Designing a nanobody against ribose-5-phosphate isomerase

The target is ribose-5-phosphate isomerase from Oceanirhabdus.

Target sequence, possibly a single domain: MKLNYENVINTICHMKNIEREKLEEILKDRELKYLSLLILKKYNCLELEKIKGDFKINTKRTLKYNENKAEEKFLVNYNFREKYFHMDQEIIKKD

Starting nanobody, numbered sequentially: QVQLVESGGGLAQAGGSLRLSCAASGRTSIIDAMAWFRQPPGKEREFVAAGRLSDDITYYADSVKGRFTISRDNAKNTVYLQMNSLKPEDTAVYYCAAVPIYVRTSNTELIYWGQGTQVTVSS

Co-folded model of the target and the binder:
Amino acid sequence: MKLNYENVINTICHMKNIEREKLEEILKDRELKYLSLLILKKYNCLELEKIKGDFKINTKRTLKYNENKAEEKFLVNYNFREKYFHMDQEIIKKD
Amino acid sequence: QVQLVESGGGLAQAGGSLRLSCAASGRTSIIDAMAWFRQPPGKEREFVAAGRLSDDITYYADSVKGRFTISRDNAKNTVYLQMNSLKPEDTAVYYCAAVPIYVRTSNTELIYWGQGTQVTVSS
Repeated sequence: MKLNYENVINTICHMKNIEREKLEEILKDRELKYLSLLILKKYNCLELEKIKGDFKINTKRTLKYNENKAEEKFLVNYNFREKYFHMDQEIIKKD
Repeated sequence: QVQLVESGGGLAQAGGSLRLSCAASGRTSIIDAMAWFRQPPGKEREFVAAGRLSDDITYYADSVKGRFTISRDNAKNTVYLQMNSLKPEDTAVYYCAAVPIYVRTSNTELIYWGQGTQVTVSS
């Protein structure tokens, strides 16, 4: 079955043991925001219209900026890379 | 199944320059970024520079920004690190890395590494 935006988001909420309604608040954590953006991009679910409310990213330019910062962190930070791979494994398990 | 071969390391004087090369071969279509890391004597491996292959956006550690330049020859699957204004603190084994951010890798290696090339900068 092909993953969609809500499938990915609900898995993230499950991993963090939070309700979907709390997602916007926890995405104020920059690390989780960046992890979530990279995962959504991997699964071809990173669409501006779907992410505006949850991520407070309103333009393609701002989205691209956040994607680039997330990729920079992935390249630089070992602990962030490990968290990304763990999150990806959880997504794969639910698929 | 990506192989990385580094070259261009050696001895330099402070203020001098070196150019490192890293040729990628094998299943290169899975690579999203090429990067340079280094391991100074007695320290942990640290990030130096990276280039994203899709749009050539580059990233640099603060300690090398303005002095080092990453570049690429797409036809040869080769990435370069031009190191100018070298300092003794740049002394390290430099590693090329291939990073498949968006491709599921096998269970034992998450980044493909080259063998390393020694760079030594004397005062």

Every structure and outcome here is a computed prediction, untested by experiment.

Q: What do Y59R, R104N and L110N do to the starting nanobody?

A: Predicted affinity falls sharply, and no reliable pose emerges. The binder's Tyr59, in CDR2, had rested against target Glu72 and Leu75. In CDR3, Leu110 had met target Phe85, while Arg104 only grazed the surface. Replacing a ring and a leucine with polar groups may sacrifice hydrophobic contact.

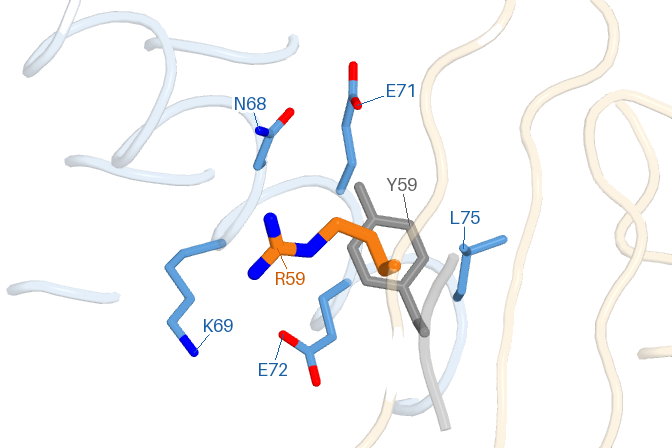
Y59R is shown near target Glu71, Glu72 and Leu75, with the old side chain gray, the new one orange and target residues blue. Each close-up shows one of several predicted models, with close polar atoms joined by dashes; the text counts only contacts that most of the models share.

Q: How about Y59F, Y102K and R104G?

A: The calculation disfavors them, and the binder's placement becomes uncertain. Phe59 preserves a ring, but Lys102 replaces a CDR3 tyrosine that lay against target Leu38, Lys41 and Lys42 and hydrogen bonded to Glu71. Putting lysine beside other lysines is a plausible cost, though it is not tested alone.

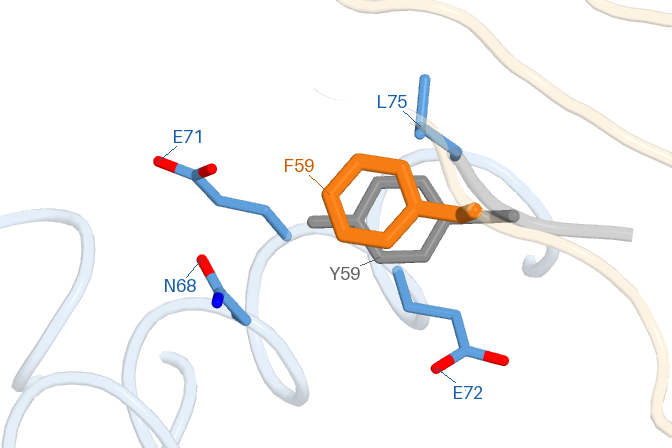
Y59F is shown with target Asn68, Glu71, Glu72 and Leu75.

Q: What happens with L53R, in CDR2?

A: The modelled interface deteriorates, leaving no dependable pose. The binder's Leu53 had no consistent contact with the target, so the contacts do not explain this.

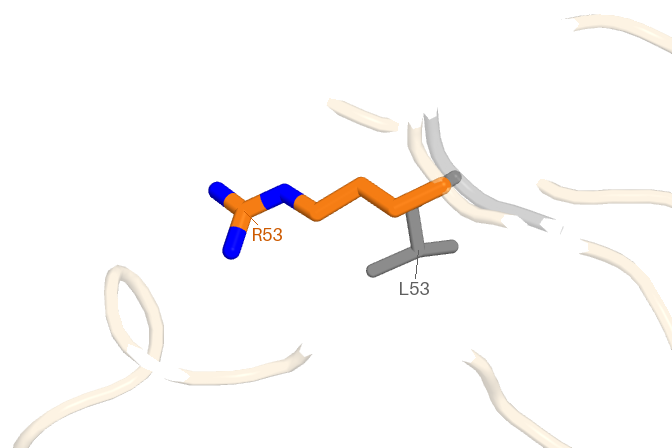
L53R is overlaid on the earlier pose, with no target residue near enough to draw.

Q: What about A33I with I101L?

A: Predicted affinity increases, and this pair becomes the incumbent, the best design so far. In CDR1, Ile33 reaches target Glu71, which alanine did not. In CDR3, Leu101 keeps the contact with target Phe74 and the backbone hydrogen bond to Tyr84, and now also nestles against Tyr84. Either may improve the fit, although the binder's Val99 loses target Leu75.

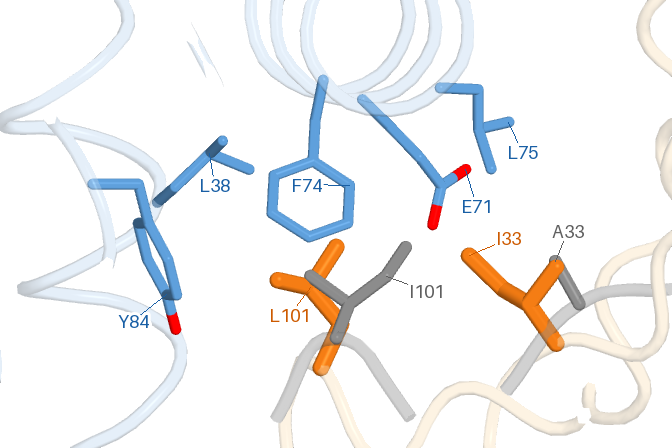
I101L and A33I are shown with target Glu71, Phe74, Leu75 and Tyr84.

Q: And I33G on that incumbent?

A: Predicted affinity is much lower, with no trustworthy pose. Glycine removes the side chain that met target Glu71. Since the starting alanine held a pose without that contact, added loop flexibility may also be responsible.

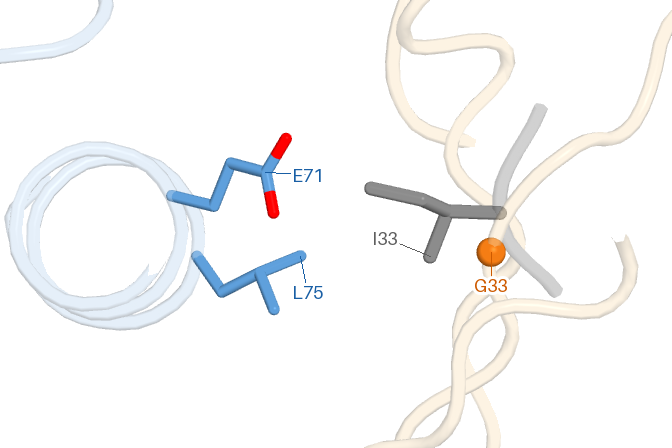
I33G is shown beside target Glu71 and Leu75.

Q: What does the CDR2 charge reversal D55K do?

A: It is favored by the calculation and carried forward. A salt bridge to target Lys64 gives way to neighboring positive charges, the binder's Arg52 loses its hydrogen bond to target Asn68, and its Arg104 slips off target Lys42. These contacts do not account for the gain.

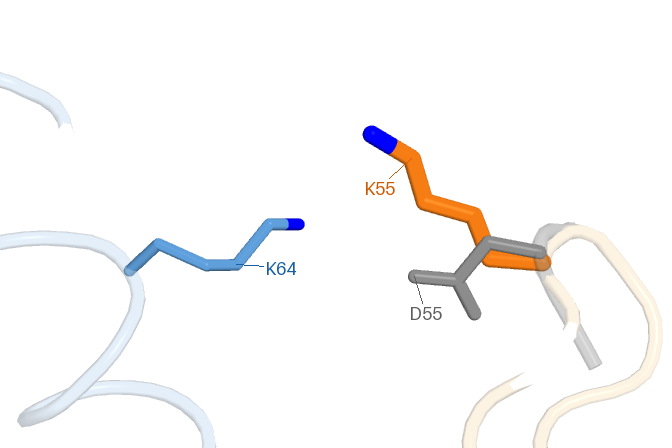
D55K is shown next to target Lys64.

Q: How does K55D fare alongside I57T and T105S?

A: Predicted affinity decreases. The salt bridge to target Lys64 returns, and the binder's Asp32 pairs with target Lys41 while approaching the like-charged Glu71. Thr57 and Ser105 make little or no contact. Meanwhile, the binder's Leu101 loses target Phe74 and Tyr84, which may outweigh the new polar bonds.

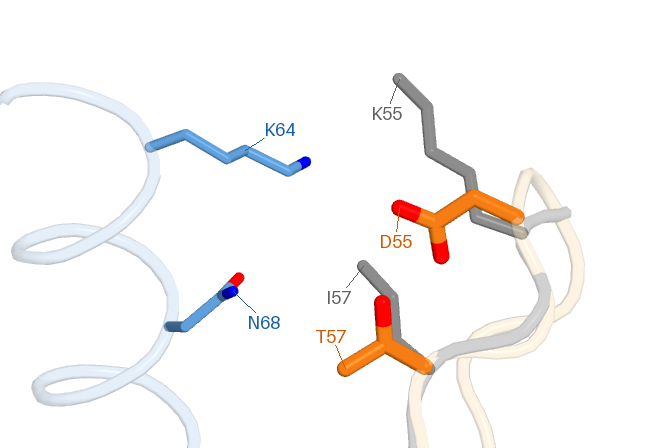
I57T and K55D are shown with target Lys64 and Asn68.

Q: What comes of V103S and L110P, both in CDR3?

A: The modelled interface improves, and both join the incumbent. Ser103 makes a backbone hydrogen bond to target Lys42, which valine only brushed. Pro110 gives up target Phe85, but the binder's Thr108 takes over there. Its Arg104 trades a salt bridge with target Asp95 for contact with Lys42, and framework Phe37 reaches target Arg81. The loop seems to settle differently, perhaps helped by proline's rigidity.

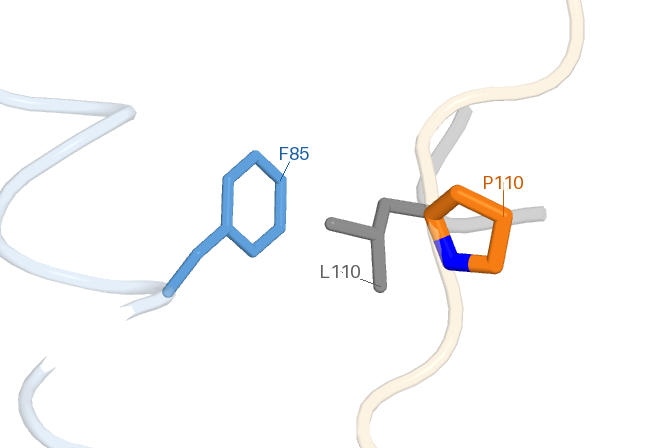
L110P is shown near target Phe85.

Q: Where do A50L, Y59R and L101I lead?

A: They are strongly disfavored by the calculation, which finds no convincing pose. In CDR2, Ala50 already touched target Leu75, so leucine may crowd it. Arg59 removes a tyrosine that by now hydrogen bonds to target Glu71, and Ile101 undoes part of an earlier accepted pair. Their costs cannot be separated.

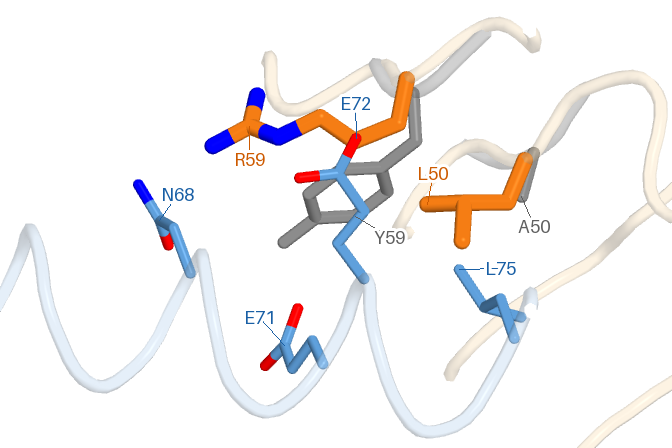
Y59R and A50L are overlaid on the earlier pose near target Glu71, Glu72 and Leu75.

Q: What about I33R, Y59F and R104Q?

A: Predicted affinity is lower. Arg33 forms a salt bridge with target Glu71 but sits near the positive Lys41. Phe59 keeps the ring contacts yet lacks the hydroxyl to bond with Glu71. Gln104 stays against target Lys42 and Tyr43, adding a hydrogen bond to the Lys42 backbone. Repulsion, the missing hydroxyl or the binder's Phe37 leaving target Arg81 could each contribute.

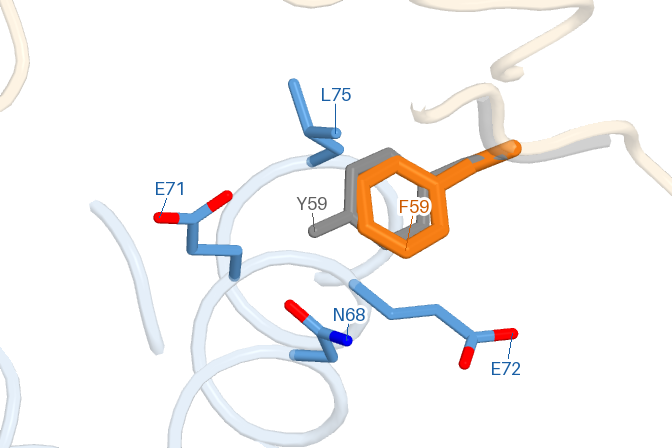
Y59F is shown among target Asn68, Glu71, Glu72 and Leu75.

Q: How does E109P, in CDR3, fare?

A: The modelled interface deteriorates. The binder's Glu109 only skimmed target Phe85, so the effect looks indirect. Pro110 now meets Phe85, but Thr108 loses both that ring and its hydrogen bond to target Asp88. Consecutive prolines may bend the loop unhelpfully.

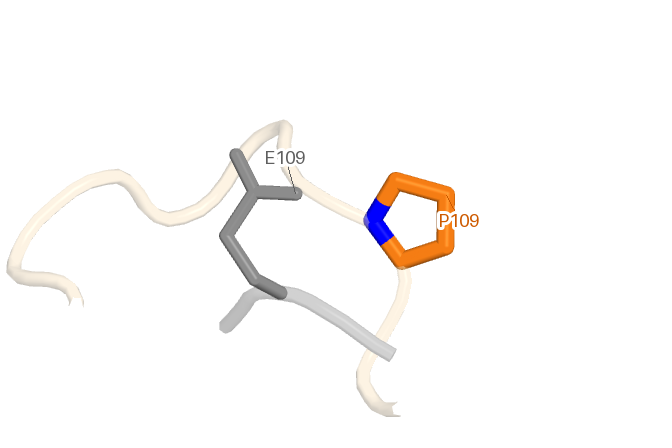
E109P is shown, with no target residue close enough to draw.

Q: What follows from Y59P with S103N?

A: Predicted affinity drops steeply, and the pose is unresolved. Proline cannot reproduce tyrosine's reach across target Glu71, Glu72 and Leu75, and it may distort the binder's backbone. Asn103 could also disturb the bond to target Lys42.

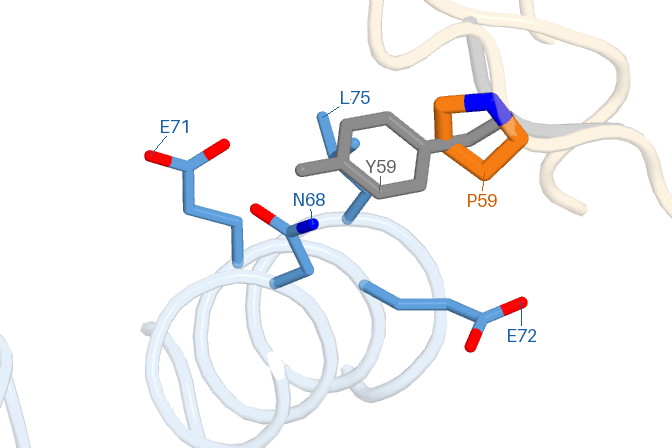
Y59P is overlaid on the earlier pose beside target Glu71, Glu72 and Leu75.

Q: And Y59E with Y102S?

A: The calculation heavily disfavors the pair and yields no credible placement. Both tyrosines that hydrogen bonded to target Glu71 are gone. Glu59 would bring negative charge toward target Glu71 and Glu72, while serine is probably too short to replace the ring at 102.

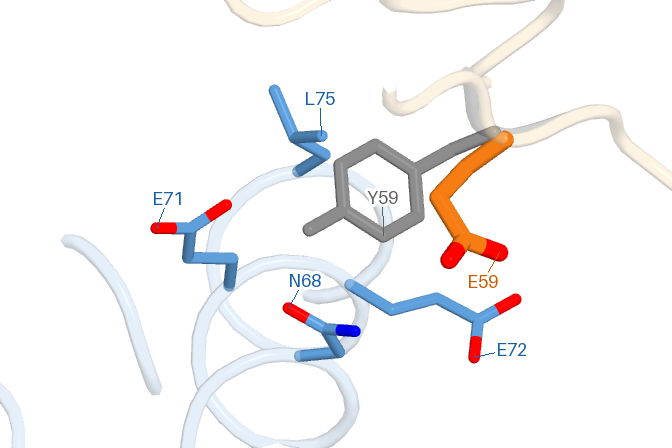
Y59E is overlaid on the earlier pose near target Glu71, Glu72 and Leu75.

Q: What do K55D, T105S and T108V do together?

A: Predicted affinity is higher, and all three enter the incumbent. Val108 gives up threonine's hydrogen bond to target Asp88 but lies against Phe85, Asp88 and now Gln89. The binder's Arg52 and Leu101 also close on target Glu71. Asp55 has no lasting contact, and Ser105 merely grazes target Ile92. Those two appeared in an earlier disfavored set, so valine's nonpolar surface is the likeliest contributor, though it is not isolated.

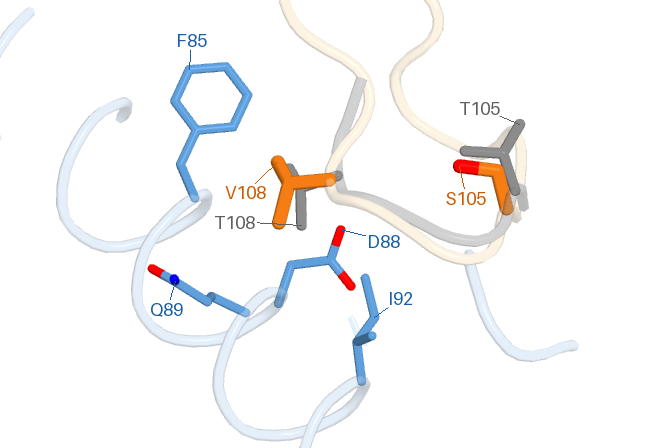
T108V and T105S are shown with target Phe85, Asp88, Gln89 and Ile92.

Q: What is the effect of Y102N and S103G?

A: The modelled interface deteriorates badly. Asn102 loses tyrosine's contacts with target Leu38, Lys41 and Glu71, and both new residues only brush Lys42. The binder's Leu101 also loses its backbone bond to target Tyr84, suggesting that this stretch of CDR3 works as a unit.

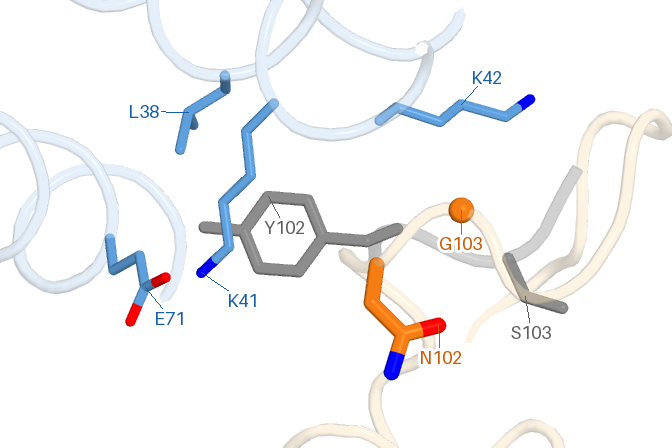
Y102N and S103G are shown with target Leu38, Lys41, Lys42 and Glu71.

Q: How do Y102K, S103T and E109L compare with the incumbent?

A: Predicted affinity decreases greatly. Lys102 retains only target Lys41, Thr103 lacks the backbone bond to Lys42, and Leu109 finds no stable partner. The binder's Leu101 loses its bond to target Tyr84, and Val108 leaves Phe85. Every replacement of Tyr102 has fared worse, although always alongside other mutations.

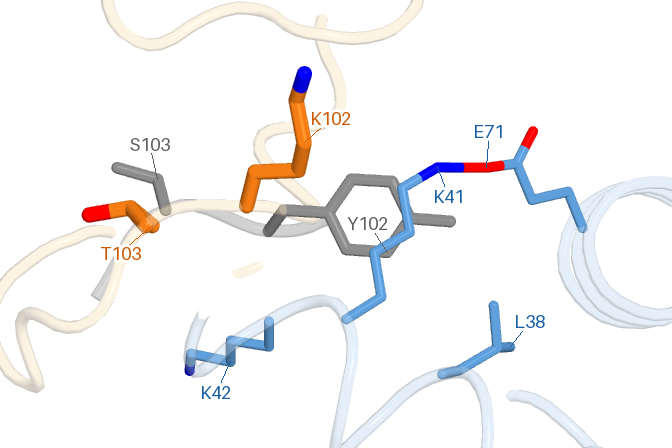
Y102K and S103T are shown with target Leu38, Lys41, Lys42 and Glu71.

The best design overall comes from round 14 and carries A33I, I101L, V103S, T105S, T108V and L110P, with Asp55 restored. Its modelled interface is confident, and its predicted affinity is far higher than the starting nanobody's.

Final sequence: QVQLVESGGGLAQAGGSLRLSCAASGRTSIIDIMAWFRQPPGKEREFVAAGRLSDDITYYADSVKGRFTISRDNAKNTVYLQMNSLKPEDTAVYYCAAVPLYSRSSNVEPIYWGQGTQVTVSS

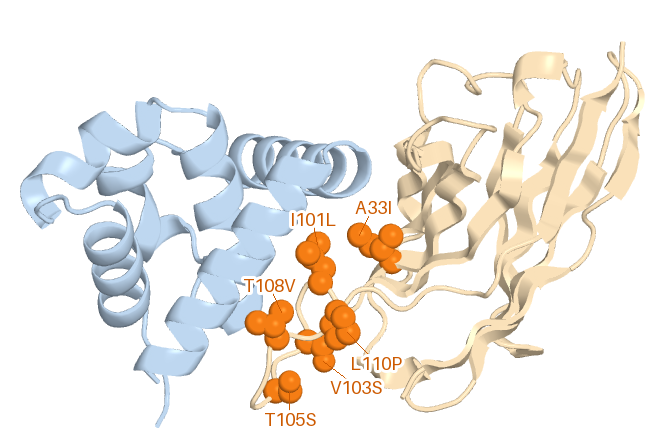
The final complex is shown with the target pale blue, the binder pale orange and side chains that differ from the start as orange spheres.

Against this largely helical site, the predictions favor binder tyrosines at 59 and 102. Both hydrogen bond to target Glu71, with the first ring covering Glu72 and Leu75 and the second Leu38, Lys41 and Lys42. The binder's Arg52 adds a salt bridge to Glu71, while its small Ser103 and long Arg104 hold the edge around target Lys42.

Elsewhere, the predictions favor mostly nonpolar side chains. The binder's Phe47 and Ala50 meet target Leu75, Phe37 meets Arg81, and Val99 and Leu101 meet Phe74, with Leu101 also bonding through its backbone to Tyr84. Binder Val108 and Ile111 cover target Phe85.

The calculations argue against glycine at 33, arginine at 53, proline at 109 beside Pro110 and, on evidence from combined mutations, replacing either tyrosine. Extra salt bridges alone are a poor guide here, since designs that gained them while losing other contacts had lower predicted affinity.